# Tuning a minibinder against a recombinase family protein

The starting design is a 94-residue minibinder that rests its sheet and second helix against a recombinase family protein from Actinomycetes. All structures and outcomes here come from computation rather than experiment.

Target: MSWASPAQGRRGRPRQCPDEVLARVARLRAAGARLTDICSDMNAAGIATPGGGRTWWPSHVHRLLRTVDGEQQLALARTEVADR

Starting design: SSEAFELFKRAIKSDSSIETKSGFTLTFKKESGDIVKLTIEDEEGGPMYIKFDESKIDPDNPDSEIPLLLFRSEDDKNPQTRPSSLKEMIEALQ

Residues belong to the binder unless marked as the target's. Ile40, Ile50, Leu68, Met89, Ala92 and Leu93 surround target Trp57, while Glu44 and Glu65 form salt bridges with target Arg29 and Arg54, respectively. Each mutant is compared with its parent sequence, the best design so far.

## Ile12→Ala + Ser22→Leu

Neither helix residue Ile12 nor loop residue Ser22 steadily touches the target. Is predicted binding preserved, improved or reduced following these changes?

Prediction: Improved, and both carry forward. Leu22 packs against target Ser59 and His62 while Ala12 makes no steady contact, so the added nonpolar packing probably helps.

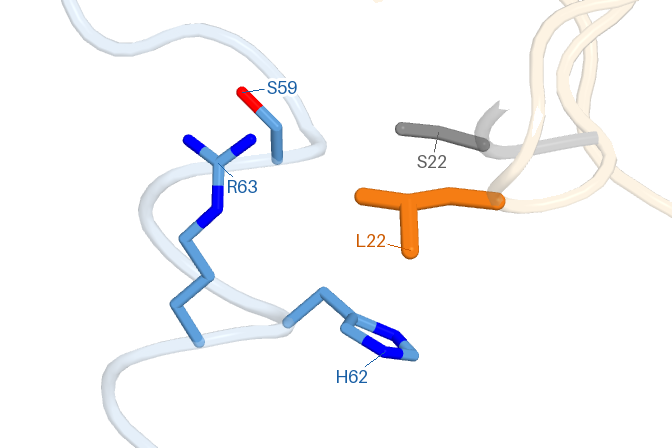
Ser22→Leu beside target Ser59, His62 and Arg63, with the old side chain gray, the new orange and target residues blue. Here and below, any dashes link polar atoms that lie close in one sampled model; the description keeps to bonds found in a majority of the models.

## Met48→Gln + Met89→Leu

Strand residue Met48 touches target Thr36 and Cys39; helix residue Met89 touches target Trp57. With these changes, would modelled binding get stronger?

Prediction: No, it would weaken greatly. No reliable pose emerges, leaving the cause unclear.

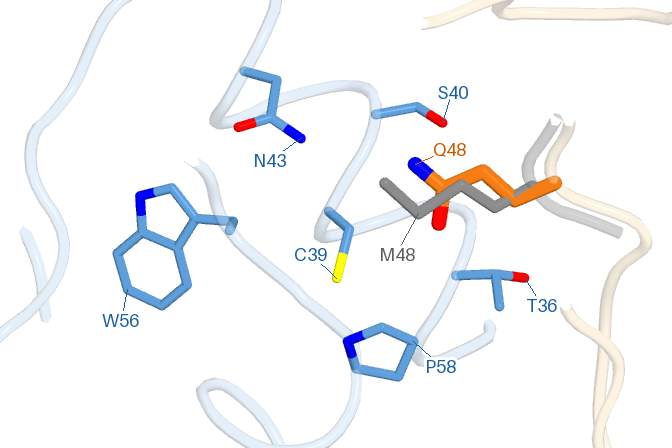
Met48→Gln overlaid on the parent's pose, near target Thr36 and Cys39.

## Lys37→Arg + Glu54→Ala

Strand residue Lys37 and loop residue Glu54 lack steady target contacts. True or false: these changes boost predicted affinity?

Prediction: False; affinity stays level, probably because both positions remain outside the interface. The parent sequence stays.

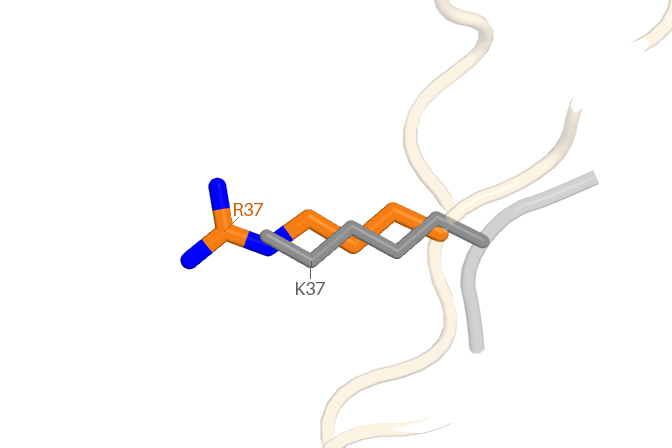
Lys37→Arg, with no target residue close enough to draw.

## Pro47→Lys + Pro83→Arg

In the sheet, Pro47 grazes target Thr36, while Pro83 touches target Arg54 and makes a backbone hydrogen bond to target Thr55. Do these changes strengthen or weaken the modelled complex?

Prediction: They strengthen it greatly, and both carry forward. Lys47's backbone bonds to target Thr36, and Asp42 gains hydrogen bonds to target Leu35 and Thr36. Arg83 keeps the backbone bond but sits near the similarly charged target Arg54. Replacing proline frees a backbone NH, which may help the sheet engage, though neither change is isolated.

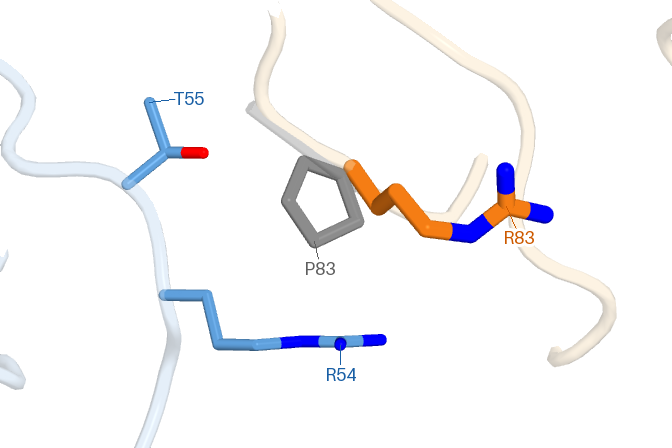
Pro83→Arg beside target Arg54 and Thr55.

## Leu68→Tyr + Glu91→Lys

Strand residue Leu68 rests against target Trp57; helix residue Glu91 brushes target Arg63. Can this mutant be expected to out-bind the parent sequence?

Prediction: No, it ties and is not kept. Tyr68 adds a hydrogen bond to target Thr55, but Glu65 loses its salt bridge, so gains and losses may cancel.

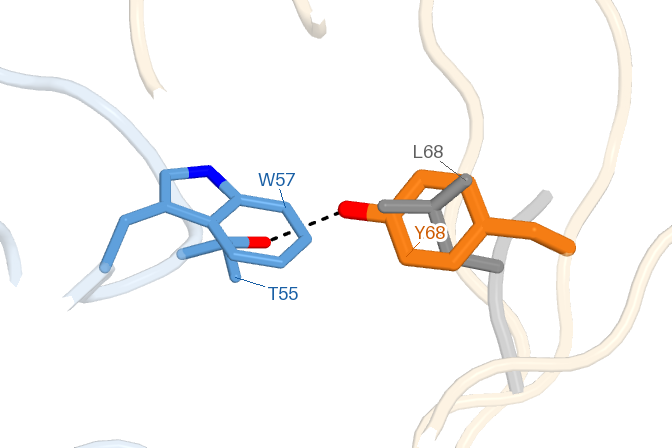
Leu68→Tyr beside target Thr55 and Trp57.

## Arg83→Met + Ala92→Leu

Arg83 lies near target Arg54 and bonds to target Thr55; helix residue Ala92 contacts target Trp57 and Ser59. Is predicted binding preserved, improved or reduced?

Prediction: Improved, and both carry forward. Leu92 packs against target Trp57, which Met89 and Leu93 no longer do. Arg82, Met83 and Glu88 gain hydrogen bonds to target Arg54. Relieved charge repulsion and a larger nonpolar side chain may both contribute.

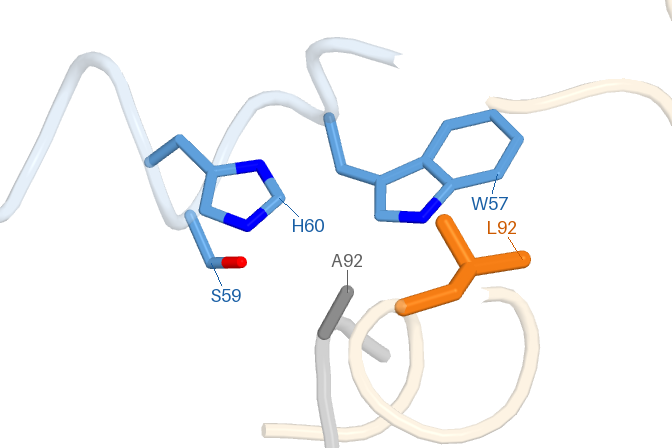
Ala92→Leu beside target Trp57, Ser59 and His60.

## Gly46→Asn + Met48→Gln

Strand residue Gly46 bonds through its backbone to target Thr36; Met48 touches target Thr36, Cys39, Trp57 and Pro58. Would these changes make computed binding stronger?

Prediction: No, it would weaken sharply, with no dependable pose. Adding a side chain at position 46 may crowd a close backbone approach.

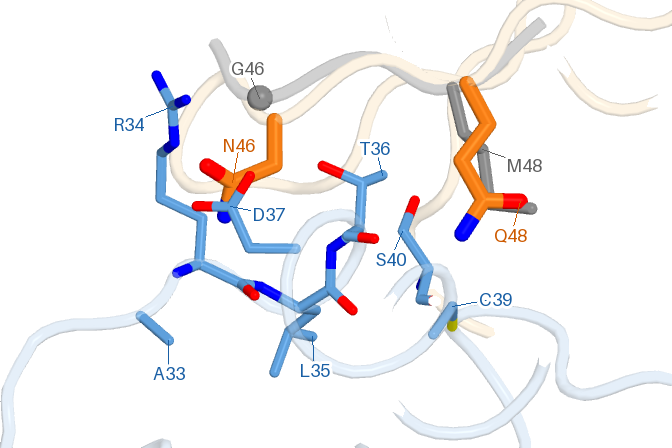
Gly46→Asn + Met48→Gln overlaid on the parent's pose, near target Arg34, Thr36 and Cys39.

## Met48→Gln + Leu92→Ala

Met48 and Leu92 both touch target Trp57. True or false: these changes raise predicted affinity?

Prediction: False; affinity goes down. Gln48 bonds to the backbone of target Trp56 but packs less broadly. Ala92 still touches target Trp57, while Met83 and Glu88 lose their bonds to target Arg54, possibly explaining the decline.

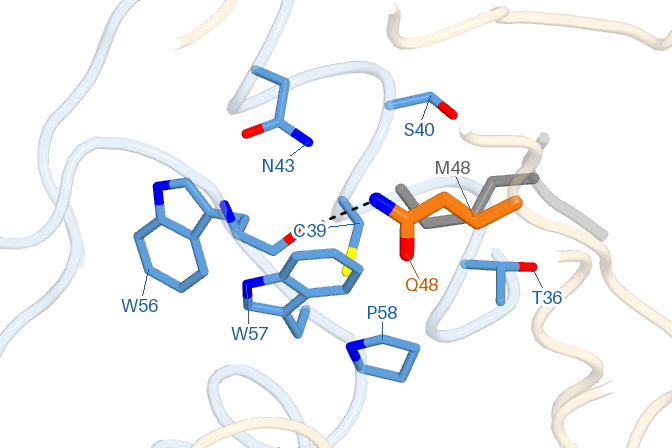
Met48→Gln beside target Thr36, Trp56 and Trp57.

## Phe5→Ile + Met48→Gln

Helix residue Phe5 has no steady target contact; Met48 spans target Thr36, Cys39, Trp57 and Pro58. Does this pair strengthen or weaken the modelled complex?

Prediction: It does neither, and the parent sequence stays. Gln48 touches target Thr36 and Trp57, and its bond to target Trp56 may offset lost packing. This suggests the earlier Gln48 losses depended on the accompanying changes.

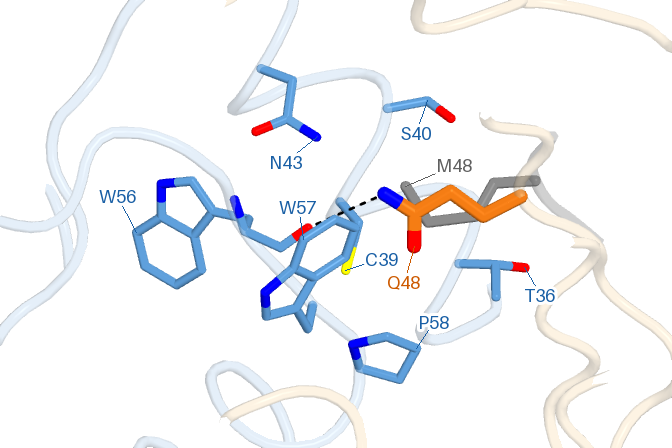
Met48→Gln among target Thr36, Cys39, Trp56 and Trp57.

## Gly46→Asn + Met83→Arg

Gly46 and Met83 make backbone bonds to target Thr36 and Arg54, respectively. Can this mutant out-bind the parent sequence in the model?

Prediction: No, it falls far short and cannot be placed confidently. Crowding at 46 and renewed repulsion at 83 are plausible causes.

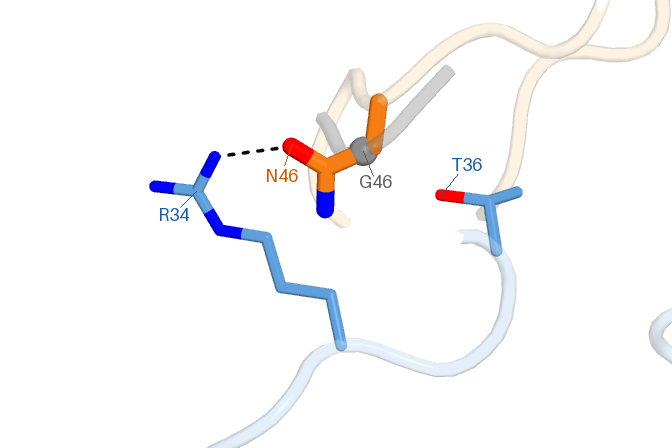
Gly46→Asn beside target Arg34 and Thr36.

## Arg82→Lys + Glu88→Arg

Strand residue Arg82 bonds to the backbone of target Asn43 and Arg54; helix residue Glu88 salt-bridges the latter. Is predicted binding preserved, improved or reduced?

Prediction: Greatly reduced, with no trustworthy pose. Arg88 may repel target Arg54, and lysine may not reproduce Arg82's hydrogen bonds.

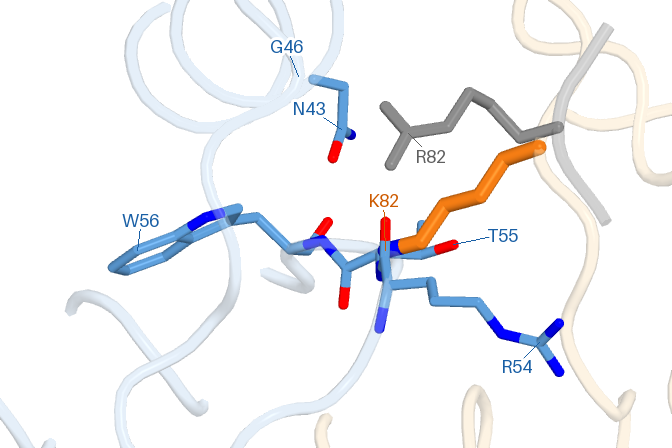
Arg82→Lys overlaid on the parent's pose, near target Asn43 and Arg54.

## Leu22→Ile + Leu68→Met

Leu22 touches target Ser59 and His62; Leu68 touches target Trp57. With these changes, would modelled binding get stronger?

Prediction: No, it would weaken instead. Both positions keep their partners, and although Glu88 loses a hydrogen bond to target Arg54, the contacts offer little explanation.

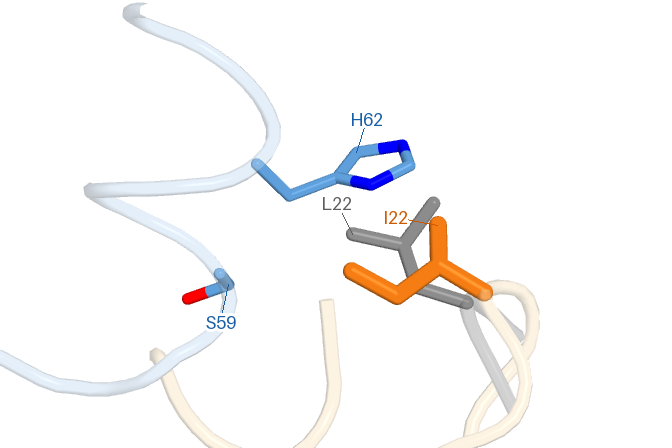
Leu22→Ile beside target Ser59 and His62.

## Glu65→Arg + Leu92→Phe

Loop residue Glu65 pairs with target Arg54; Leu92 lies against target Trp57. True or false: these changes boost computed affinity?

Prediction: False; affinity drops. Phe92 also reaches target His60, but Arg65 loses the salt bridge, and Met83 and Glu88 lose hydrogen bonds to target Arg54. Those losses probably outweigh the added packing.

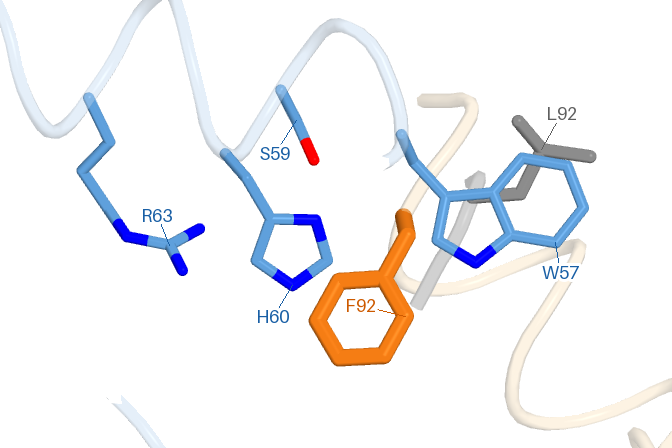
Leu92→Phe beside target Trp57, Ser59 and His60.

## Leu22→Thr + Glu91→Arg

Leu22 covers target Ser59 and His62; Glu91 hydrogen-bonds to target His60. Do these changes strengthen or weaken the predicted complex?

Prediction: They weaken it greatly. Thr22 retains only target His62, Arg91 finds no steady partner, and Met83 and Glu88 release target Arg54. Reduced packing and charge reversal may both matter.

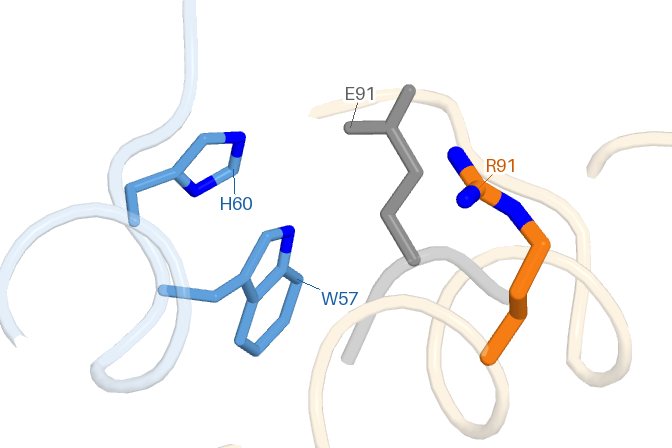
Glu91→Arg beside target Trp57 and His60.

## Glu44→Gln + Leu70→Tyr

Loop residue Glu44 salt-bridges target Arg29; strand residue Leu70 touches target Asn43. Can this mutant be expected to out-bind the parent sequence?

Prediction: No, it falls short. Gln44 trades the salt bridge for a hydrogen bond, Tyr70 only grazes target Asn43, and Gln80 loses its bond there. Lost charge pairing and poorer fit are likely contributors.

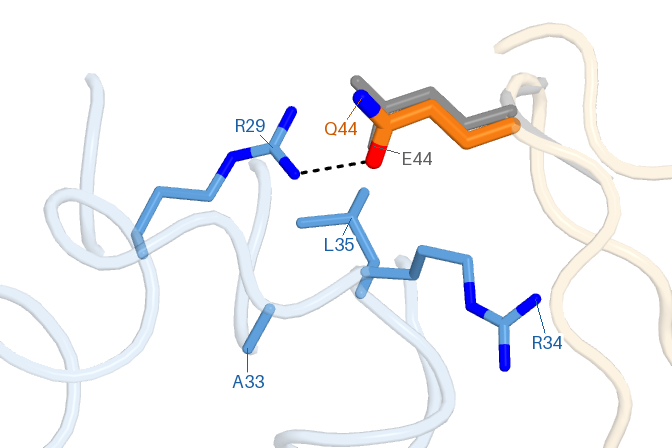
Glu44→Gln beside target Arg29 and Arg34.

## Phe24→Gln + Met89→Trp

Strand residue Phe24 packs against target Leu35, Pro58 and Ser59; Met89 skims target Trp57. Is predicted binding preserved, improved or reduced?

Prediction: Sharply reduced, with no reliable pose. The bulky Trp89 might crowd the interface, but its effect is not isolated.

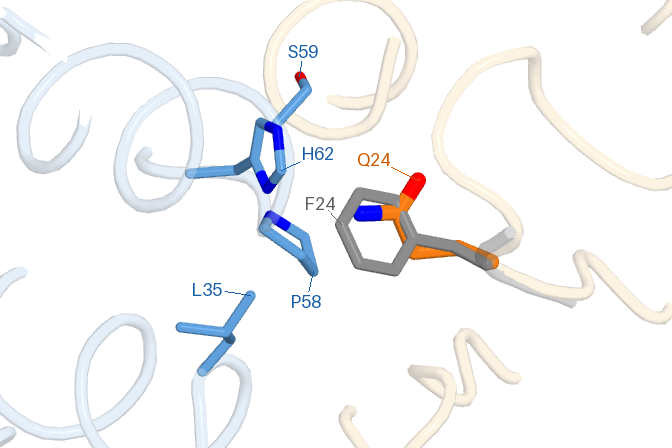
Phe24→Gln overlaid on the parent's pose, near target Leu35, Pro58 and Ser59.

## Phe24→Ser + Met83→Lys

Phe24 touches target Leu35, Pro58 and Ser59; Met83's backbone bonds to target Arg54. Would these changes make modelled binding stronger?

Prediction: No, it would stay about the same, so the parent sequence remains. Lys83 keeps the backbone bond, but Ser24 merely brushes target Pro58, and Arg82 and Glu88 release target Arg54. The contacts do not explain the tie.

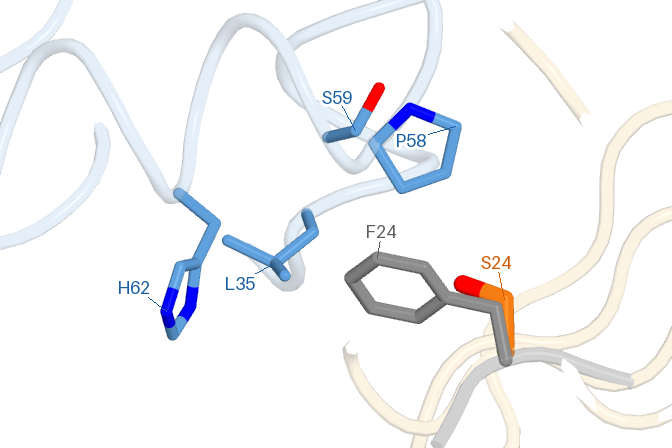
Phe24→Ser beside target Leu35, Pro58 and Ser59.

## Asp42→Leu + Met83→Asn

Strand residue Asp42 hydrogen-bonds to target Leu35 and Thr36; Met83 bonds to target Arg54. True or false: these changes raise predicted affinity?

Prediction: False; affinity falls steeply, and the pose becomes uncertain. Leucine's side chain cannot accept aspartate's hydrogen bonds, a likely cause, though Asn83 may contribute.

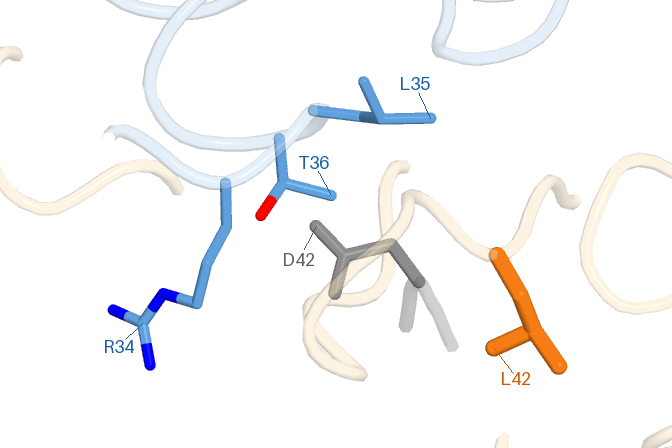
Asp42→Leu overlaid on the parent's pose, near target Arg34, Leu35 and Thr36.

## What this target wants from a binder

The best design carries Ile12→Ala + Ser22→Leu + Pro47→Lys + Pro83→Met + Ala92→Leu. It has a confidently modelled interface and is predicted to bind far better than the start.

Final design: SSEAFELFKRAAKSDSSIETKLGFTLTFKKESGDIVKLTIEDEEGGKMYIKFDESKIDPDNPDSEIPLLLFRSEDDKNPQTRMSSLKEMIELLQ

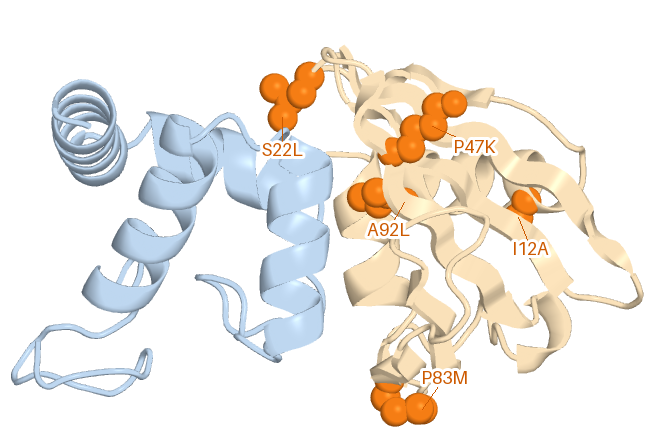
The final complex, with the target pale blue, the binder pale orange and side chains that differ from the start as orange spheres.

Because changes came in pairs, individual preferences are inferences. The predictions favor nonpolar side chains around target Trp57 (Ile40, Met48, Ile50, Leu68 and Leu92), with Leu22 against target Ser59 and His62. Near target Thr36, they favor a hydrogen-bond acceptor at 42, glycine at 46 and a free backbone NH at 47. They also favor acidic partners: Glu44 for target Arg29, Glu65 and Glu88 for target Arg54, and Glu91 for target His60. Leu70, Gln80 and Arg82 hold target Asn43.

Positions 24 and 48 can tolerate polar replacements in some pairings, without predicted gain. The predictions argue against proline at 47 and 83, asparagine at 46, and removing or reversing the interface's negative charges, although one mutant with Lys91 ties.